Editing a minibinder against a DUF985 protein

The target is a DUF985 domain-containing protein from Gammaproteobacteria.

Target sequence: MSHKIENEELMLINKYKLQPHPEGGYFSQIYKSADTVKPLDCRYHNEQRSASTSIYYLLEKNDYSAWHRLNSDELWHFYKGSPLSIYVIDKCGTLSSHLLGDPLITSNANFQVCIKAGNYFAAKNTDKSSYSFVSCTVSPGFEYTDFELADKNELIDNFPQHESTIKRFARQM

Starting minibinder: MEEEEEEEKKEEERAQTIINLMKQAKSLKELEKIAKFMKNFKKKNLKKLKKEFEKVEKKFKEQQ

Structure prediction before any mutation:
Amino acid sequence: MSHKIENEELMLINKYKLQPHPEGGYFSQIYKSADTVKPLDCRYHNEQRSASTSIYYLLEKNDYSAWHRLNSDELWHFYKGSPLSIYVIDKCGTLSSHLLGDPLITSNANFQVCIKAGNYFAAKNTDKSSYSFVSCTVSPGFEYTDFELADKNELIDNFPQHESTIKRFARQM
Amino acid sequence: MEEEEEEEKKEEERAQTIINLMKQAKSLKELEKIAKFMKNFKKKNLKKLKKEFEKVEKKFKEQQ
């Protein structure tokens, strides 16, 4: 059974030419809209962005995507593998969690989860033997200038009530 | 030992991804945002990342 799952993971990585992600897992951009938009607010300093971008994303067993935030909403769509836990700290400091997965197999899971712009979030594959394969769609589209990696100590300083959870998904030494 | 070696290989792969992103950066602003990924690396990979950052940064500053 583990060889079958390892073969599936390698097949997905090879088929979609997934690259190691800087914050964990493997990804490949599969869509970037040719249309451009300018949001009504000034969160992009009046710069245009692609209307939407999407990636495939694969998290290996026990791996995670570290705390970060974007200036755009990000939709996560479950495709295959083990469920994925997404933790969100909103602007008010409320910690919530969402289980991304197949609700017909895992009843408290959802096929789709939306992370609102400006919220910090992290994602964890809690399965010890299997991968999670999903897509992430960002609208307006992703640019690295909009990506903000959370600093562990700053995040703890801002949300000390969540220190233990923050530490679980920080890669800082 | 094997678990530690596997983690070191994965860290090296992530470092290489960041190096490639820095090489493809289209502005100093974008380069500086990509550089934020560098905080969480051990000494070997951090040295390699800093070298690439300085190389790309110099190119943008010479163009200004």

Nothing here has been tested in a lab: every structure and every effect on binding is a model's prediction.

What does T17E do to the starting design, our first baseline? T17, in the binder's first helix, hydrogen-bonds to the backbone of the target's P20 and rests against P22. The modelled interaction gets weaker, and the variant has no reliable pose. Glutamate is probably too long, and too costly to bury, for a spot so close to the target's backbone.

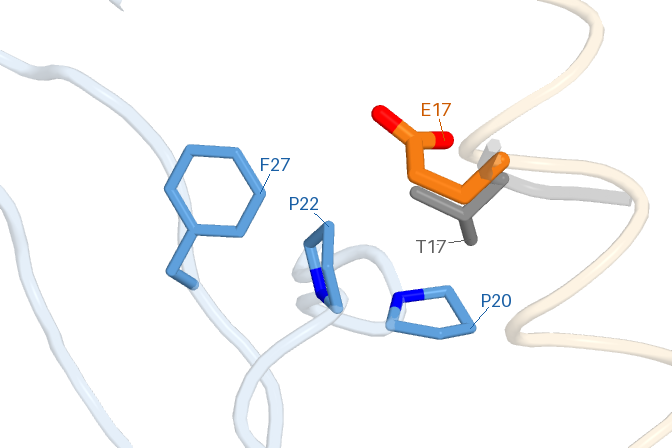
T17E near the target's P20, P22 and F27, with the old side chain in gray, the new one in orange and target residues in blue. Here and below, any dashes link polar atoms that lie close in one sampled model; the discussion ignores those that don't recur across predictions.

How does L21N fare? L21, further along the same helix, leans on the target's Y144. The variant is less likely to bind, by the model, which cannot place it with confidence. Polar asparagine is plausibly a poor substitute for leucine against an aromatic ring.

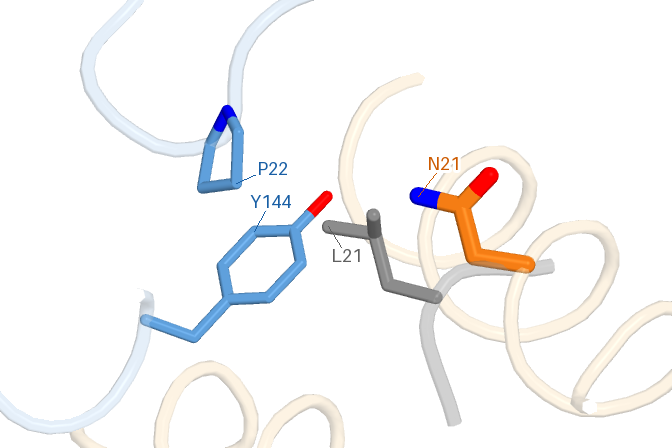
L21N beside the target's P22 and Y144.

What about I18R/K36M/K39F? I18 lies against the target's P22, while K36 and K39, in the second helix, only graze the target's L149 and D151 respectively. Together the edits weaken the modelled interaction, and no clear pose emerges. A long, charged arginine may suit the proline badly, but the three effects can't be separated.

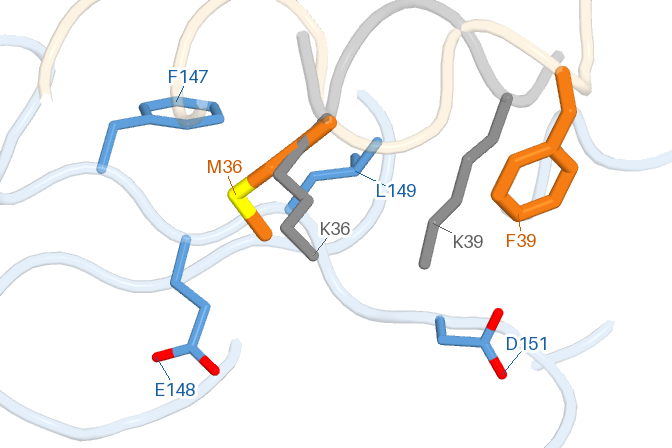
K39F and K36M, overlaid on the baseline's pose, with the target's F147, E148, L149 and D151.

What comes of K10W/K29S/E30V? K10, in the first helix, forms a salt bridge with the target's E60, and K29 and E30, early in the second, both touch the target's T145. By the model, binding becomes less likely and the placement uncertain. Losing a charge pair and shortening two contacting side chains could each contribute.

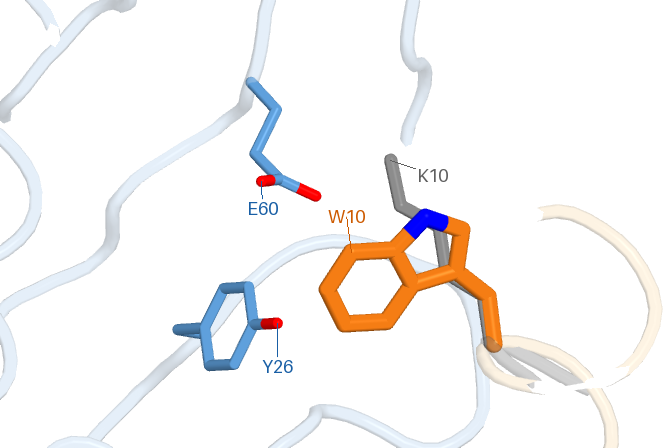
K10W, overlaid on the baseline's pose, with the target's Y26 and E60.

How does the design take E13I/T17F/K42F? E13 meets the target's P20 and hydrogen-bonds to Y26, T17 bonds to the target's backbone at P20, and K42, in a binder loop, brushes the target's M173. The modelled interaction weakens, with no dependable pose. Neither isoleucine nor phenylalanine can make those side-chain hydrogen bonds, which may be part of the reason.

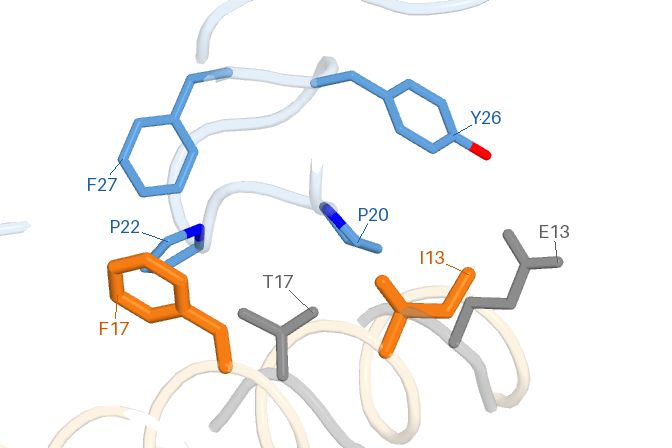
T17F and E13I among the target's P20, P22, Y26 and F27.

What happens with T17Q/F37Y/K39D? T17 sits by the target's P20 and P22, and K39 just reaches the target's D151. F37, in the second helix, nestles among the target's P22, Y144 and F147. This variant is less likely to bind, by the model, and its position is unresolved. Possible causes include crowding at position 17, a hydroxyl added to a nonpolar contact, and one aspartate placed near another.

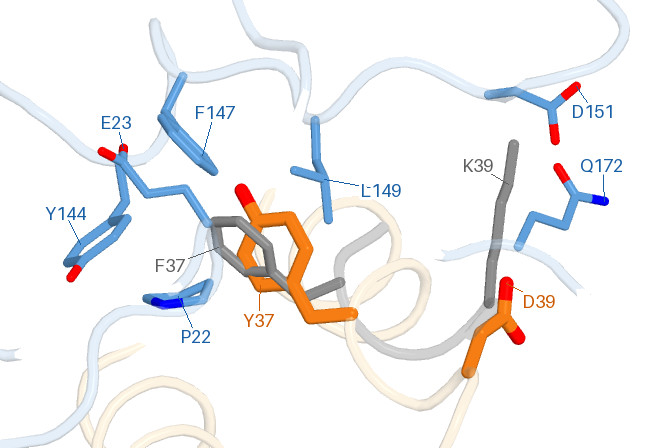
F37Y and K39D with the target's P22, E23, Y144, F147, L149, D151 and Q172.

And F37E on its own? The binder's phenylalanine touches three target rings, those of P22, Y144 and F147. Replacing it makes the modelled interaction weaker and leaves no trustworthy pose. Glutamate offers less nonpolar surface and brings a charge that this patch probably cannot accommodate.

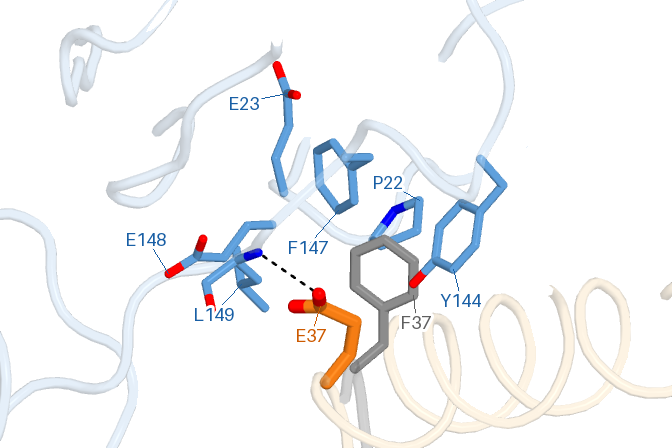
F37E facing the target's P22, E23, Y144, F147, E148 and L149.

What does E30T change? The binder's E30 rests on the target's T145. Binding is less likely, by the model, which settles on no firm arrangement. Threonine's short, branched side chain may reach less well or suit the helix less, though this one contact explains little.

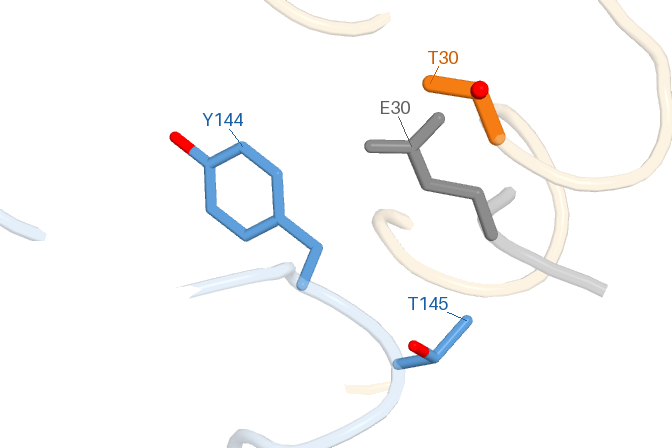
E30T next to the target's Y144 and T145.

Where does R14H lead? R14, in the first helix, holds its positive charge close to the target's R171. The modelled interaction gets stronger, and this variant becomes the baseline. H14 lies against the target's P20. Elsewhere, the binder's T17 and I18 lose their packing on P22, and its E30 comes near the like-charged E143 of the target. In this pose, less repulsion from R171 and a ring against the proline probably outweigh those costs.

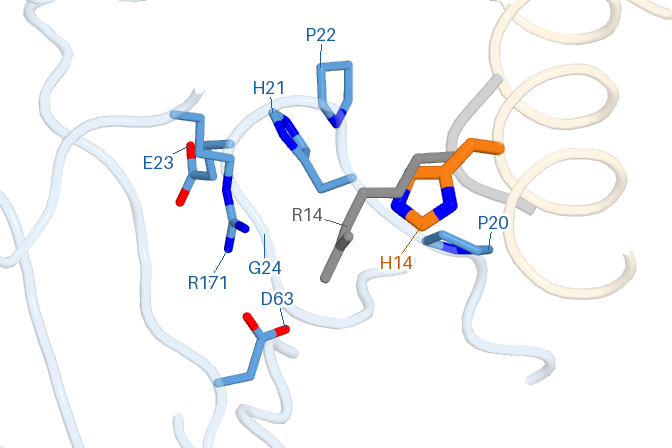
R14H with the target's P20, H21, P22, E23, G24, D63 and R171.

What is the effect of I34L? I34, in the second helix, presses on the target's Y144. The variant is less likely to bind than the new baseline, by the model, and cannot be positioned reliably. Both residues are nonpolar and the same size, so the position of the branch seems to matter.

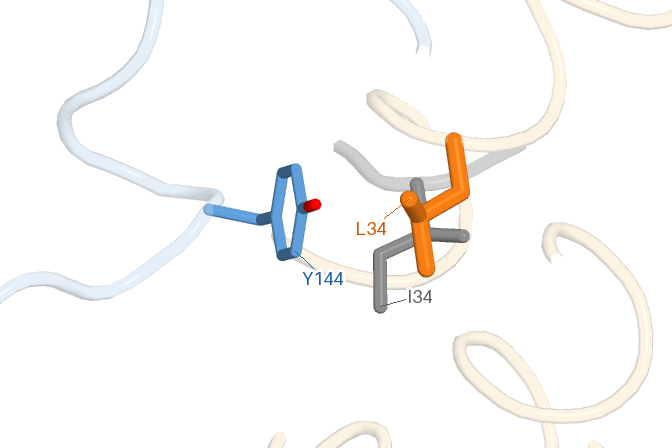
I34L beside the target's Y144.

How does K10L play out? The binder's K10 still pairs with the target's E60. The modelled interaction gets much weaker, with no convincing pose. Leucine cannot make the salt bridge, and in this baseline apparently nothing compensates.

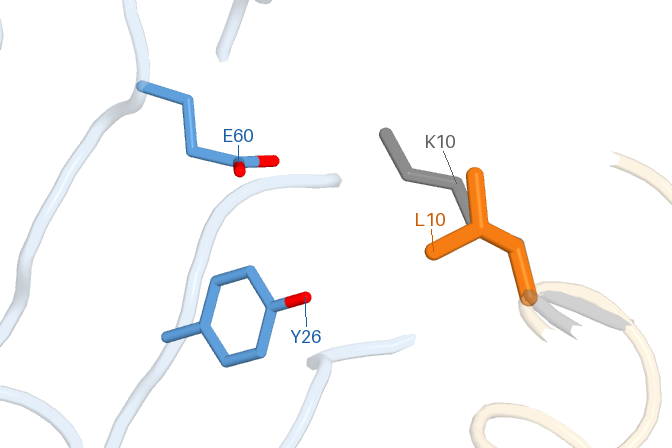
K10L, overlaid on the baseline's pose, with the target's Y26 and E60.

What about F37W? The binder's F37 remains tucked against the target's P22, Y144 and F147. The swap makes binding less likely, by the model, and the pose doubtful. Tryptophan is aromatic too, but its double ring may be too large for the space.

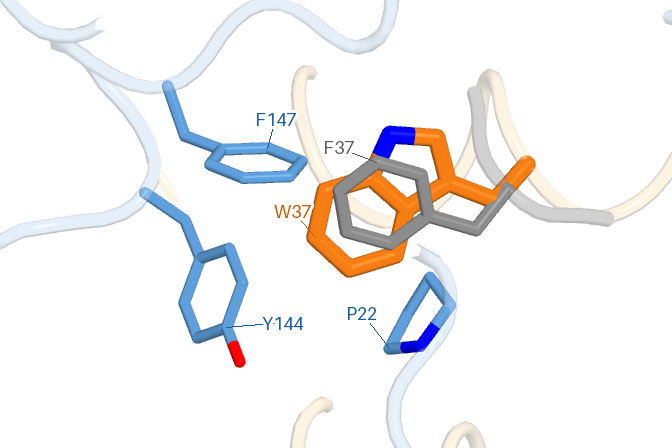
F37W, overlaid on the baseline's pose, with the target's P22, Y144 and F147.

What do K10P/L21Q/F37L do together? K10 pairs with the target's E60, L21 touches its Y144, and F37 covers its P22, Y144 and F147. The result is a far weaker modelled interaction and no settled placement. Proline can disrupt a helix, glutamine makes a nonpolar contact polar, and leucine lacks the flat ring, so all three are suspects.

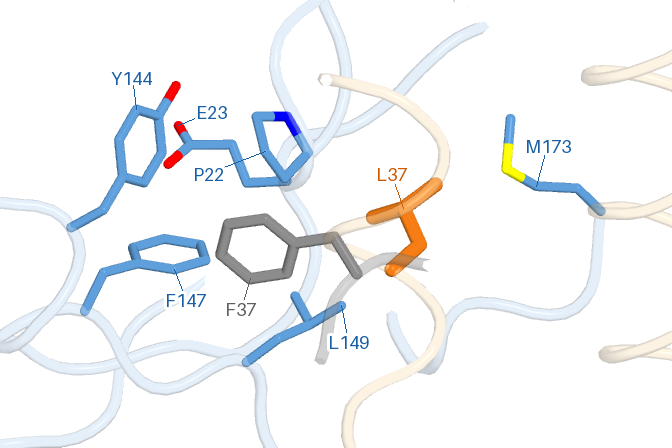
F37L with the target's P22, E23, Y144, F147, L149 and M173.

How does K29D turn out? The binder's K29 lies along the target's T145. This variant is much less likely to bind, by the model, and has no credible pose. Aspartate shortens the side chain and reverses its charge, probably an unwelcome change with the target's E47 nearby.

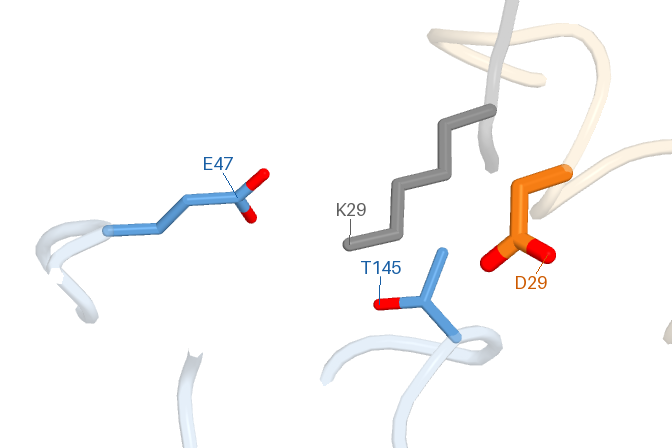
K29D near the target's E47 and T145.

And K29R? The edit replaces the same lysine on the target's T145. The modelled interaction strengthens, so R29 joins H14 in the baseline. Arginine keeps the T145 contact and adds a salt bridge to the target's E47, although it also approaches the target's positive R49. A long, positive side chain seems to suit this spot, which fits the aspartate result too.

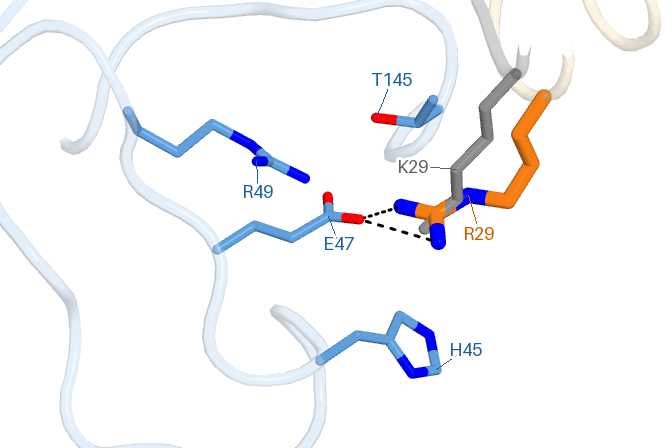
K29R with the target's H45, E47, R49 and T145.

What follows from K10L/H14R/N40T? K10 forms its salt bridge with the target's E60, H14 rests on the target's P20, and N40, in the second helix, skims the target's Q172. The variant is more likely to bind, by the model, and all three edits are carried forward.

The pose shifts. L10 now meets the target's P20. The restored R14 lies along the target's P20, H21 and P22, hydrogen-bonds to the H21 backbone and forms a salt bridge with D63, while staying near R171. T40 lightly touches the target's P22, L149, R171 and M173. The binder's I18 regains P22, F37 picks up H21, and K39 makes a backbone hydrogen bond with M173, while E13 loses its packing on P20 and E30 a hydrogen bond to the Y144 backbone. K10L alone did badly and arginine at 14 earlier lost to histidine, so their value appears to depend on the surrounding residues and the pose. No single edit can take the credit.

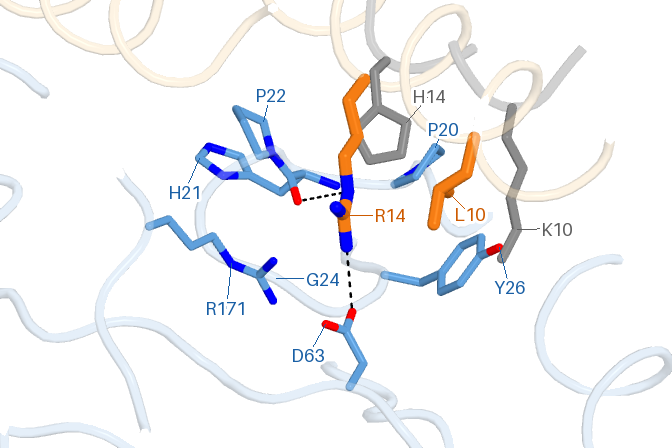
H14R and K10L with the target's P20, H21, P22, G24, Y26, D63 and R171.

What is the result of E13L/I18A/L21A? In the binder's first helix, E13 now only grazes the target's P20, I18 touches P22 and L21 touches Y144. The modelled interaction becomes much weaker, and the binder's position is unclear. Trimming two nonpolar side chains at once may remove too much packing, though losing the glutamate could also matter.

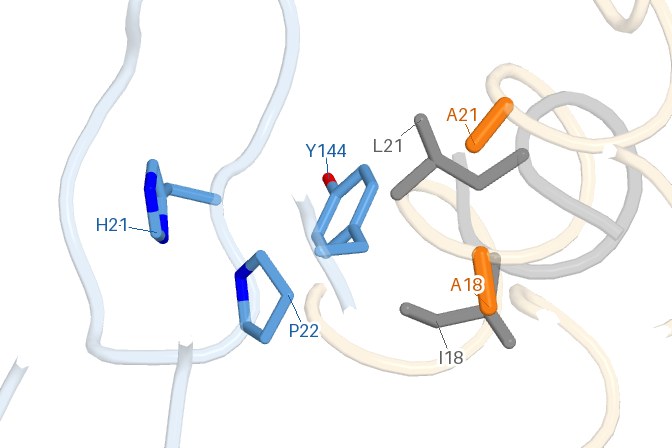
L21A and I18A near the target's H21, P22 and Y144.

How about L10F/R14Y/K33L? L10 sits on the target's P20, R14 engages the target's P20 to P22 and D63, and K33, in the second helix, lies across the target's Y144 and T145. By the model, binding is far less likely, with no pose to rely on. Tyrosine cannot replace the salt bridge to D63, and two new rings may crowd the first helix, but neither effect is isolated.

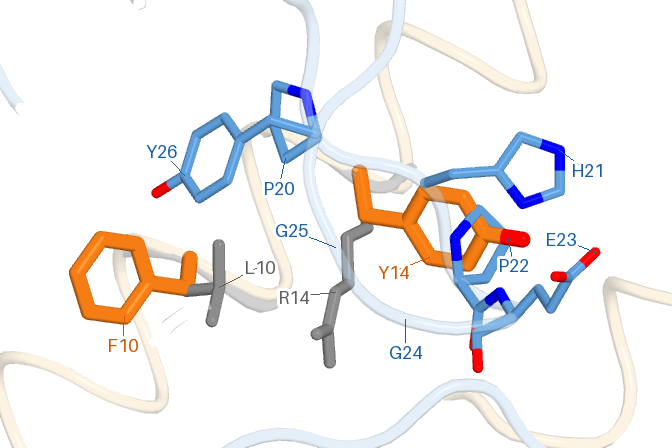
R14Y and L10F, overlaid on the baseline's pose, with the target's P20, H21, P22, E23, G24, G25 and Y26.

What does T17G/I18A/V56S bring? T17 hydrogen-bonds to the backbone of the target's P20 and touches F27, I18 rests on the target's P22, and V56, in the third helix, has no consistent target contact. The modelled interaction gets stronger, and the three edits enter the baseline.

G17 only brushes the target's P20 and P22, A18 keeps the P22 contact, and S56 stays clear of the target. The binder's E6 and L10 gain contact with the target's N62, and E13 hydrogen-bonds to Y26. L10 and R14 lose their packing on P20, and R14 its bond to the H21 backbone. Smaller side chains may let the helix settle differently over the prolines. That would fit the poorer results with larger residues at 17, but the edits were not tried separately.

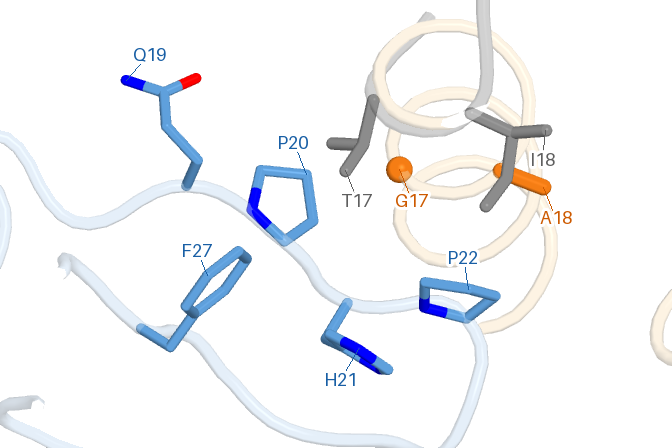
T17G and I18A with the target's Q19, P20, H21, P22 and F27.

This is the best design of the run. It carries K10L/T17G/I18A/K29R/N40T/V56S, has a confidently predicted interface, and is far more likely to bind than the start, by the model.

Final minibinder: MEEEEEEEKLEEERAQGAINLMKQAKSLRELEKIAKFMKTFKKKNLKKLKKEFEKSEKKFKEQQ

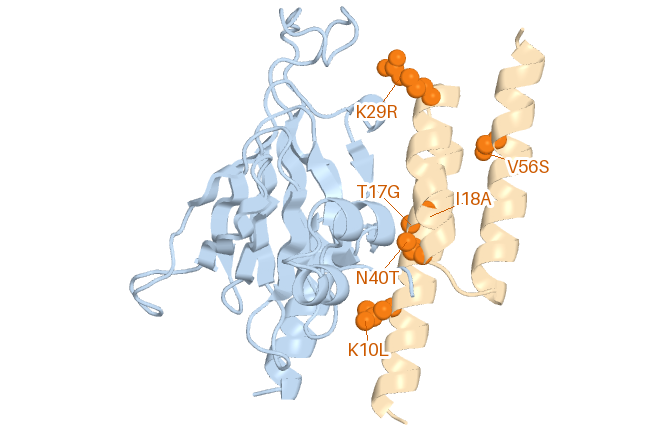
The whole final complex, with the target in pale blue, the binder in pale orange and side chains that differ from the start as orange spheres.

The predictions favor a nonpolar center on the target's H21, P22, Y144 and F147, covered by the binder's L21, I34 and F37. Leucine, isoleucine and phenylalanine beat every alternative tried at their respective positions, although some came with other edits. Beside them, the best design keeps positions 17 and 18 small.

Around that center, the predictions favor long polar side chains with partners. The binder's R29 pairs with the target's E47, K33 bonds to the F147 backbone, and K39 pairs with D151. On the first helix, E6 and E13 hydrogen-bond to the target's N62 and Y26, and R14 to the P22 backbone. Positions 10 and 14 are best judged together with the pose: in the final one, L10 lies against the target's N62 and D63, and R14 is tolerated beside R171.

The predictions argue against polar residues at 21, a charge or a larger ring at 37, anything bigger than threonine at 17, a shortened side chain at 30 and an acid at 29. They also discourage giving up a salt bridge unless other contacts take its place.